# Designing a nanobody against a Bacillus phage protein

Target, a phage protein from Bacillus (possibly a single domain of it): MQIFYYDEKFKYQGEDVIDYDELPKNATDVRPQEGLYLPEYDEKKRVWFESASKEYIESLQPKPQPSKIEIMEKEIAELYYLLAVGGESS

Starting nanobody, numbered sequentially along the chain: QVQLVESGGGLVQAGGSLRLSCAASGFTISTYVMAWYRQAPGKEREWVAAIRVRDDRTRYADSVKGRFTISRDNAKNTVYLQMNSLKPEDTAVYYCNVDIPEPGGYIVEYWGQGTQVTVSA

Predicted structure:
Amino acid sequence: MQIFYYDEKFKYQGEDVIDYDELPKNATDVRPQEGLYLPEYDEKKRVWFESASKEYIESLQPKPQPSKIEIMEKEIAELYYLLAVGGESS
Amino acid sequence: QVQLVESGGGLVQAGGSLRLSCAASGFTISTYVMAWYRQAPGKEREWVAAIRVRDDRTRYADSVKGRFTISRDNAKNTVYLQMNSLKPEDTAVYYCNVDIPEPGGYIVEYWGQGTQVTVSA
């Protein structure tokens, strides 16, 4: 079965595939959704949620350039996804 | 500047109780996971308890379950560790901890200076 670990502070620690049906300590079978910067697990609701602040997320975006901002302003500024990918992509 | 200041340690007989405080400054605890660790002489620092302040979800190391209670007071920006039924094995320096995601993509571990708890037989 596919499992996902979290630490004592509820933070995502990785995934594994195990051969038996019993969940290990500090593990869940709930997959974190895509797009989380700092996934944190809620054991009671059985969901992963975003624990990163807006400031932390914004700090990971590439700084806009004046000409890039003019091009990106209408299409990309609202899509901070490109800033995360563009600033940190290969 | 983020600071954590522990207090409330001391000498107590086995079976006794102590309440530790961790006063936080430079940030508001309300959206963080606050934790207590301890370190006995000659041993590695070990996790004791954690609280997700947002919803009061708590976790405890097996060695302290049923005896220790972590809690918080957001108005005082403070986290507590109520320690009951103390044993000589609980003798250690107790540290308050928070991990804060800082601008620039770093997660910074903040620690207090620690407060000594000594449990005599």

All structures here were modeled, so every effect on binding is a prediction, not a measurement.

## Mutant 1: N97L+G104L

The CDR3 pair N97L+G104L was disfavored by the calculation. In the starting design, N97 hydrogen-bonded to target K9, and the backbone of G104 hydrogen-bonded to the target's helical S59. The mutant could not be placed reliably on the target. Leucine cannot replace asparagine's side-chain hydrogen bond, and it may crowd a backbone that glycine lets approach closely. Either edit could have been responsible, and the starting design remained the current lead.

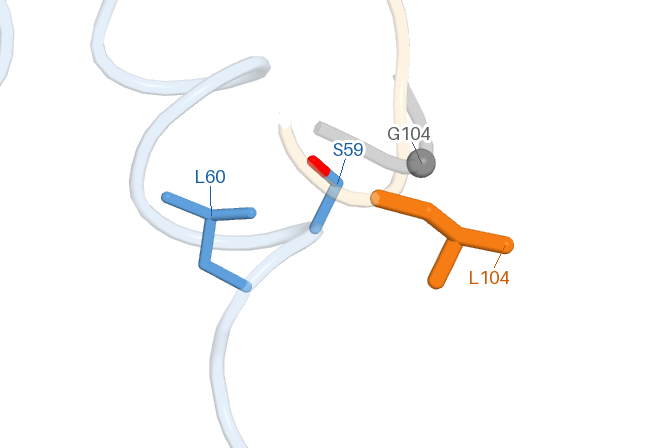
G104L beside target S59 and L60, with the old side chain in gray, the new one in orange and target residues in blue. Only one of the repeated predictions is pictured each time, with dashes for its possible hydrogen bonds; a bond that most other predictions lack is treated as absent in the text.

## Mutant 2: R57E

The calculation favored R57E, in CDR2, and it became the current lead. The arginine had packed against target F10 and K44, putting its positive charge near the lysine's. Glutamate kept the F10 contact, packed against target E43 and hydrogen-bonded to the backbone of E43 and K44. It also sat near the negative charges of target D42 and E43, so the new hydrogen bonds and the relief of repulsion from K44 presumably outweighed that cost.

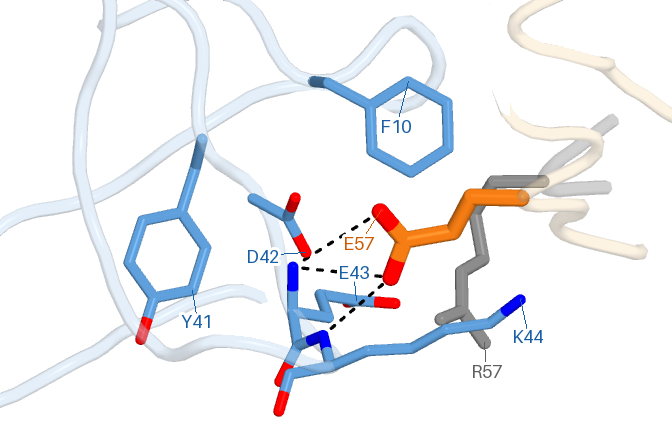
R57E with target F10, Y41, D42, E43 and K44.

## Mutant 3: V33I+I107L

V33I+I107L was strongly disfavored relative to the current lead. V33, in CDR1, had rested against target K9 and F10, whereas I107, in CDR3, only grazed target L38. Both edits were conservative, yet no dependable binding pose emerged. Isoleucine's extra carbon may not fit in a snug site, although the effect of I107L could not be separated out.

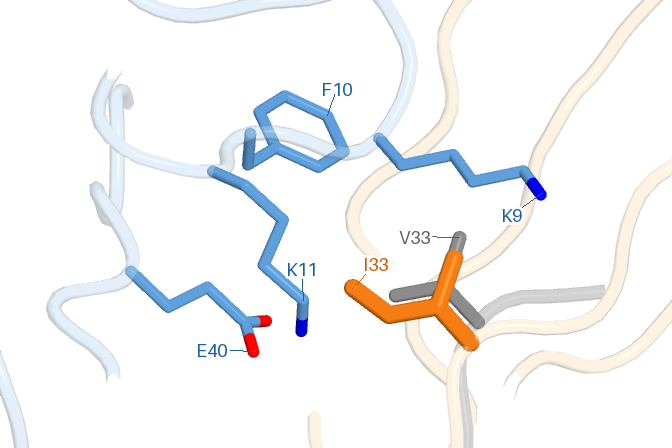
V33I with target K9, F10, K11 and E40.

## Mutant 4: Y32H+A50P

Y32H+A50P was favored, and both edits were carried forward. Position 32, in CDR1, made no consistent target contact with either side chain. In CDR2, A50 had only brushed target E8, while proline packed against target F10. Meanwhile, binder R52 lost its packing on F10 and binder R59 its packing on target Y6. Proline's compact, nonpolar ring plausibly filled space beside the aromatic side chain, but an indirect benefit from histidine remained possible.

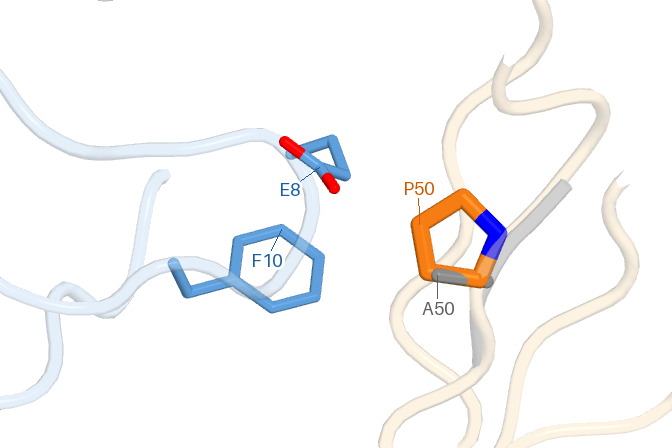
A50P with target E8 and F10.

## Mutant 5: D99W+G105F

The calculation weighed heavily against D99W+G105F, both in CDR3. D99 had formed a salt bridge with target K9, and G105 had lightly touched Y56, S59 and L60 on the target's helix. The mutant had no credible docked position. It lacked the negative charge facing K9 and had large aromatic groups where small residues had been, either of which could explain the result.

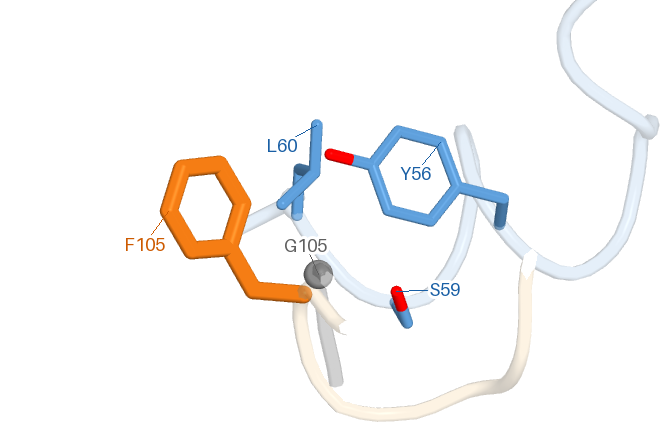
G105F with target Y56, S59 and L60.

## Mutant 6: D55N+E102K

D55N+E102K came out favored and became the current lead. In CDR2, D55 had placed a negative charge near target D42, and the neutral asparagine only skimmed that residue. Position 102, in CDR3, grazed target Y56 both before and after. Elsewhere, binder R52 regained packing on target F10 and added packing on E40, and binder R59 gained a hydrogen bond to the backbone of target E8.

Relieving repulsion from D42 was a reasonable explanation. However, both edits made the binder more positive toward an acidic target, so neither could take sole credit.

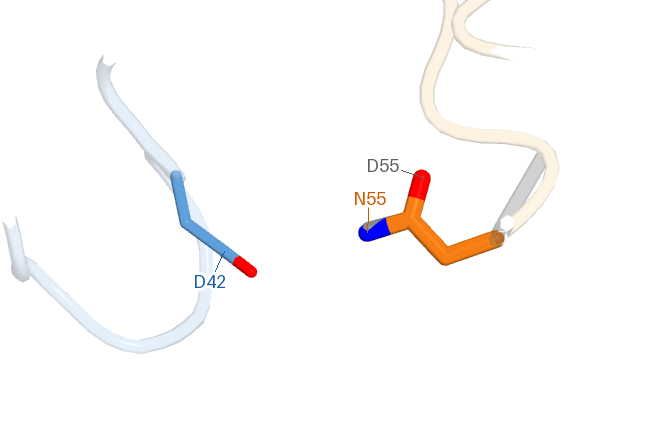
D55N beside target D42.

## Mutant 7: R59L+D99E

R59L+D99E was disfavored by a wide margin. Binder R59, in CDR2, had hydrogen-bonded to target N26 and the backbone of D7 and E8, packed against F10 and E43, and formed a salt bridge with E43. Leucine could supply none of the polar interactions. In CDR3, glutamate kept the charge that D99 offered target K9, but on a longer side chain. The modeled pose became uncertain, and the separate costs of the edits were unknown.

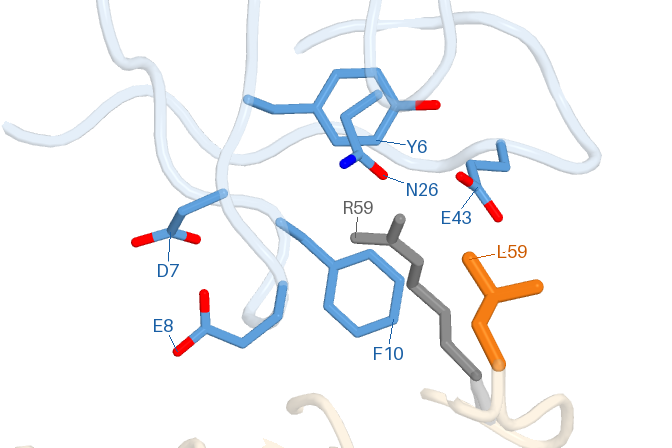
R59L, overlaid on the earlier design's pose, with target Y6, D7, E8, F10, N26 and E43.

## Mutant 8: A35E

On its own, the CDR1 edit A35E was strongly disfavored. Alanine had packed against target K9, and with glutamate there the model found no convincing complex. An acid near a lysine might seem attractive, but binder N97 and D99 already engaged K9. The larger side chain probably lacked room, and partly burying its charge may have added to the cost.

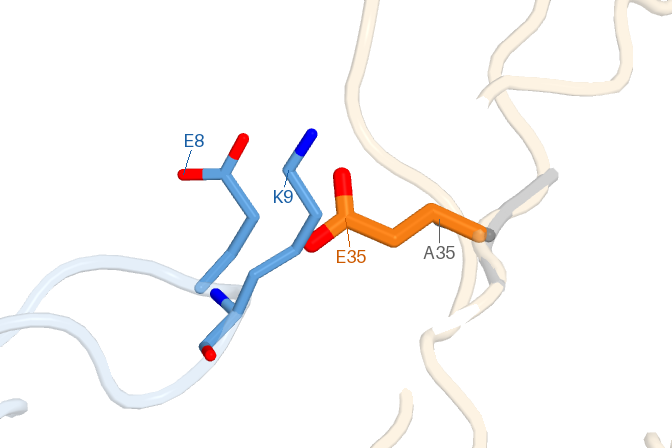
A35E, overlaid on the earlier design's pose, with target E8 and K9.

## Mutant 9: P50K+E57M

The calculation sharply disfavored the CDR2 pair P50K+E57M. In the current lead, P50 packed against target K9, while E57 packed against target F10 and E43 and hydrogen-bonded to the E43 backbone. The mutant's placement was unreliable. Lysine would bring bulk and a like charge toward K9, and methionine would be a poor hydrogen-bond partner, so both edits were suspect.

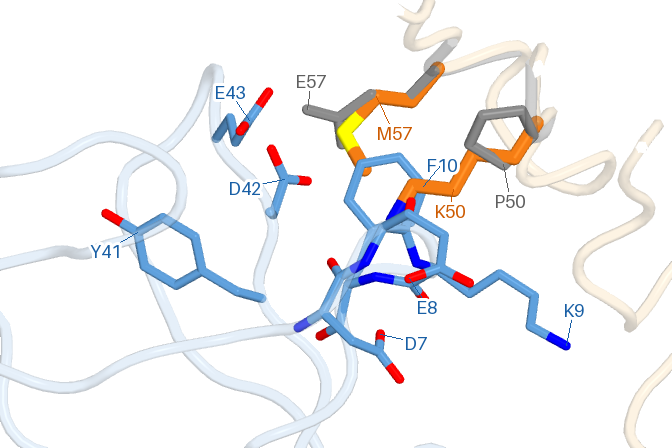
E57M and P50K, overlaid on the earlier design's pose, with target D7, E8, K9, F10, Y41, D42 and E43.

## Mutant 10: R59T

R59T, a single CDR2 edit, was heavily disfavored. No trustworthy pose remained once arginine's links to target D7, E8, F10, N26 and E43 were removed. Threonine can hydrogen-bond, but it is short and uncharged, and probably could not span these partners. This mutant isolated binder position 59 and showed that polarity alone was not enough there.

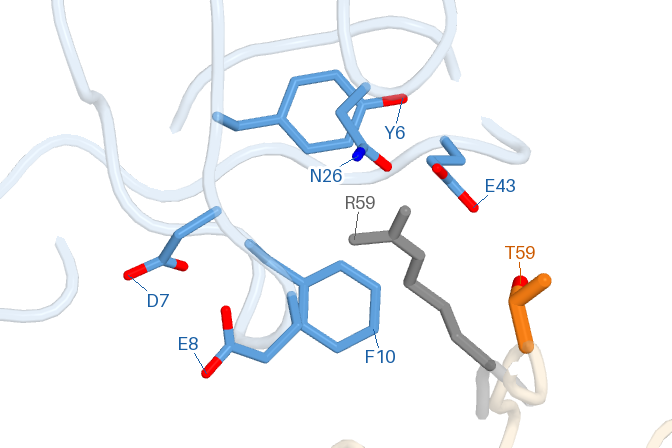
R59T, overlaid on the earlier design's pose, with target Y6, D7, E8, F10, N26 and E43.

## Mutant 11: V33Q+P101T

The calculation came down firmly against V33Q+P101T. Binder V33 had packed against target K9 and F10, and P101, in CDR3, against target L38 and Y56. The mutant did not dock convincingly. Both edits put polar groups into nonpolar contacts, and losing proline may also have loosened the loop. As with isoleucine, the larger residue at position 33 may have fitted poorly.

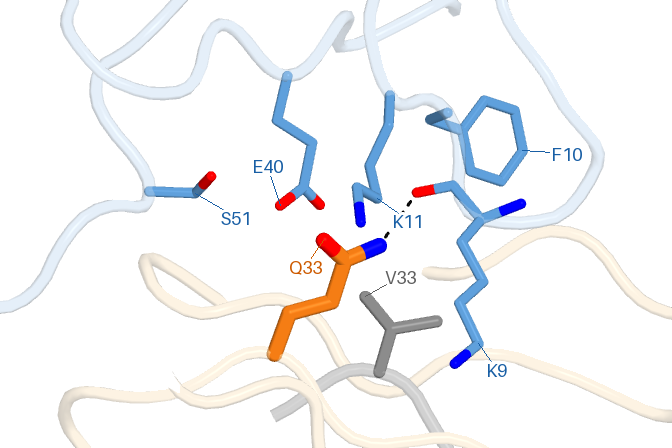
V33Q with target K9, F10, K11, E40 and S51.

## Mutant 12: R54V+R59K

R54V+R59K, in CDR2, was strongly disfavored. R54 had packed against F49 on a target strand, whereas valine made no lasting contact. Lysine at position 59 kept the packing on target F10 and E43, the N26 hydrogen bond and the E43 salt bridge, but lost the backbone hydrogen bonds to D7 and E8.

Contacts also shifted nearby: binder Y37 and D99 gained packing on target K9, A35 lost it, and P50 gained packing on target F10. These gains evidently did not compensate. Arginine's broad guanidinium group may matter at both edited sites, though this pair could not show which mattered more.

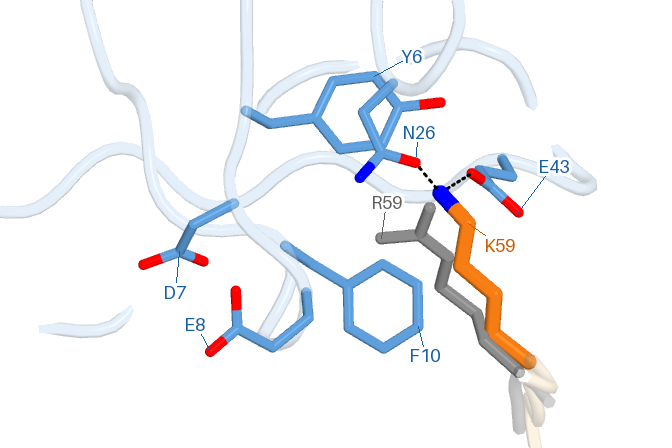
R59K with target Y6, D7, E8, F10, N26 and E43.

## Mutant 13: V33D+D99Y

V33D+D99Y was also disfavored by a large margin, and its binding pose was unresolved. Aspartate replaced valine's nonpolar contact with target K9 and F10 by a charged group, while tyrosine removed the acid that had paired with K9 from CDR3. Supplying a negative charge from CDR1 therefore did not rescue this combination, perhaps because a salt bridge depends on precise placement.

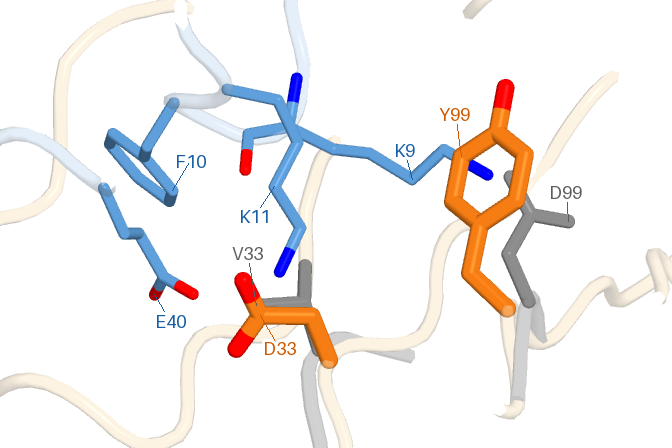
V33D and D99Y, overlaid on the earlier design's pose, with target K9, F10, K11 and E40.

## Mutant 14: P103L

The calculation was essentially indifferent to P103L, in CDR3, and the edit was not carried forward. Proline had only grazed target S59, while leucine packed against target E55 and S59. The added contact brought no clear predicted benefit, possibly because these polar residues offer leucine little hydrophobic surface.

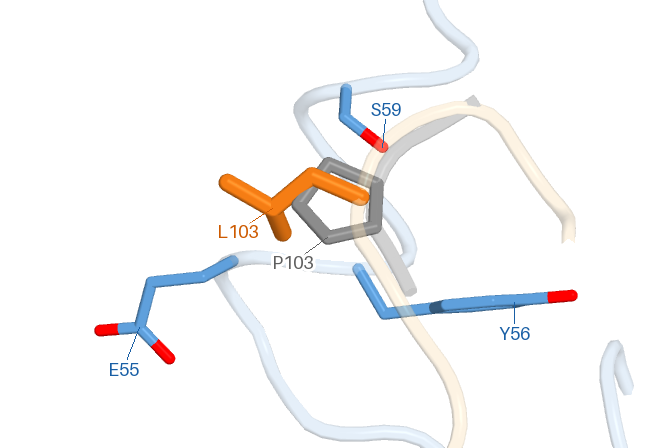
P103L with target E55, Y56 and S59.

## Mutant 15: A35F+D99Q

A35F+D99Q was heavily disfavored. Both binder positions had contacted target K9, A35 by packing and D99 through a salt bridge, and the mutant could not be positioned with confidence. Phenylalanine likely crowded the site, as glutamate may have done earlier, while neutral glutamine could not form the ion pair.

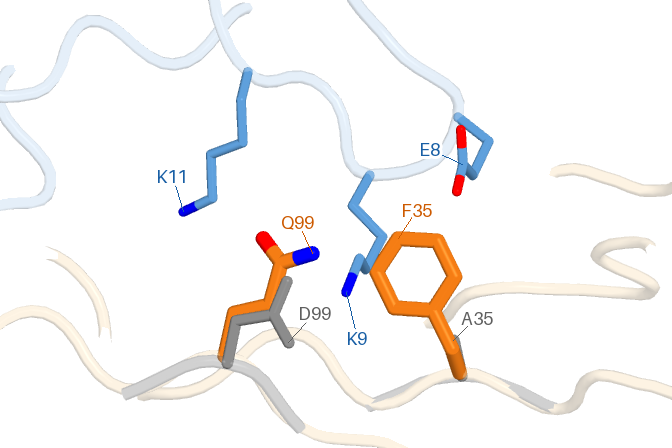
D99Q and A35F, overlaid on the earlier design's pose, with target E8, K9 and K11.

## Mutant 16: R59W+G104Q

The calculation strongly disfavored R59W+G104Q and yielded no reliable complex. Tryptophan is large, but it lacks the charge and flexible reach that let binder R59 join target E43, N26 and the D7–E8 backbone. Glutamine, like leucine before it, added a side chain where the backbone of G104 had hydrogen-bonded to target S59. Given the R59T result, losing arginine may have been enough to explain the outcome.

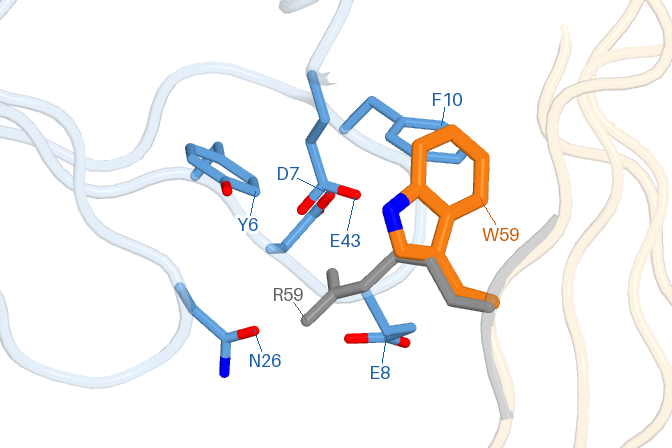
R59W, overlaid on the earlier design's pose, with target Y6, D7, E8, F10, N26 and E43.

## Mutant 17: E57I+D99Q

E57I+D99Q was disfavored by a wide margin, with no well-defined pose. Isoleucine removed a negative charge near target D42 and E43, but its side chain could not replace glutamate's hydrogen bond to the E43 backbone. Glutamine again gave up the salt bridge to target K9. With both polar interactions at stake, the cost could not be assigned to one edit.

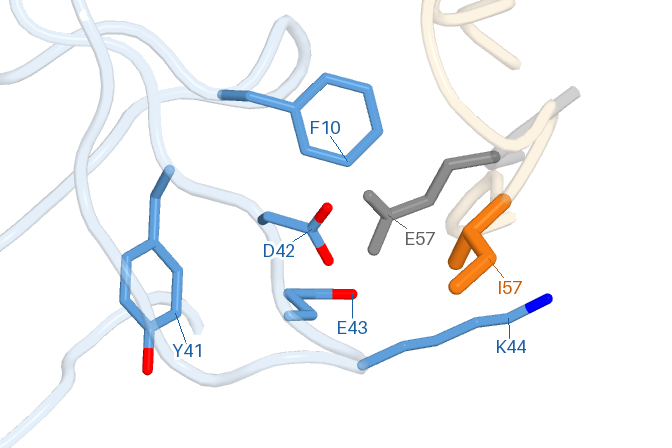
E57I, overlaid on the earlier design's pose, with target F10, Y41, D42, E43 and K44.

## Mutant 18: R54L

The single CDR2 edit R54L was strongly disfavored. Like valine, leucine failed to maintain arginine's contact with target F49, and binder A35 again lost its packing on target K9. An aromatic neighbor thus did not simply call for a hydrophobic partner. Arginine's length, and the ability of its charged, flat end to lie against a ring, probably suited F49 better.

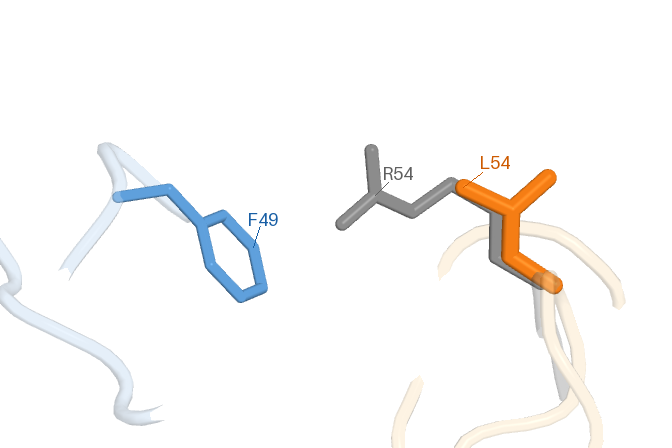
R54L beside target F49.

## What this target wants from a binder

The best design was mutant 6, which carried Y32H+A50P+D55N+R57E+E102K. The calculation strongly favored it over the starting nanobody and placed it on the target with confidence.

Final sequence: QVQLVESGGGLVQAGGSLRLSCAASGFTISTHVMAWYRQAPGKEREWVAPIRVRNDETRYADSVKGRFTISRDNAKNTVYLQMNSLKPEDTAVYYCNVDIPKPGGYIVEYWGQGTQVTVSA

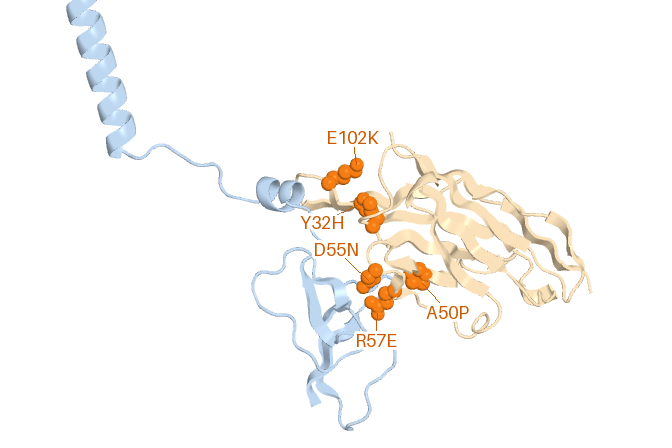
The whole final complex, with the target in pale blue, the binder in pale orange and side chains that differ from the start as orange spheres.

The predictions favored a close fit around the target's K9–F10 loop. Compact binder residues V33, A35 and P50 packed there, while N97 and D99 gave K9 a hydrogen bond and a salt bridge. Every mutant that altered V33 or D99 was strongly disfavored, though each also carried another edit. From the framework, Y37 and W47 contacted target E8, and D62 paired with target K25.

In CDR2, the predictions favored keeping arginine at position 54, against target F49, and at position 59, linking the D7–E8 backbone, N26 and E43. Single edits supported both choices. Binder R52, which was never varied, paired with target E40 and packed against F10 and F49. Glutamate was preferred at position 57, where it reached the E43 backbone, and the best design placed neutral N55 beside target D42. In CDR3, P101 provided nonpolar packing on target L38 and Y56, and G104 offered a backbone hydrogen bond to target S59.

The predictions argued against adding bulk or new charges around target K9, removing its acidic partner, or replacing the arginines at binder positions 54 and 59. They favored side chains whose size and hydrogen-bonding groups matched the local site, and gave little reward for extra contact alone.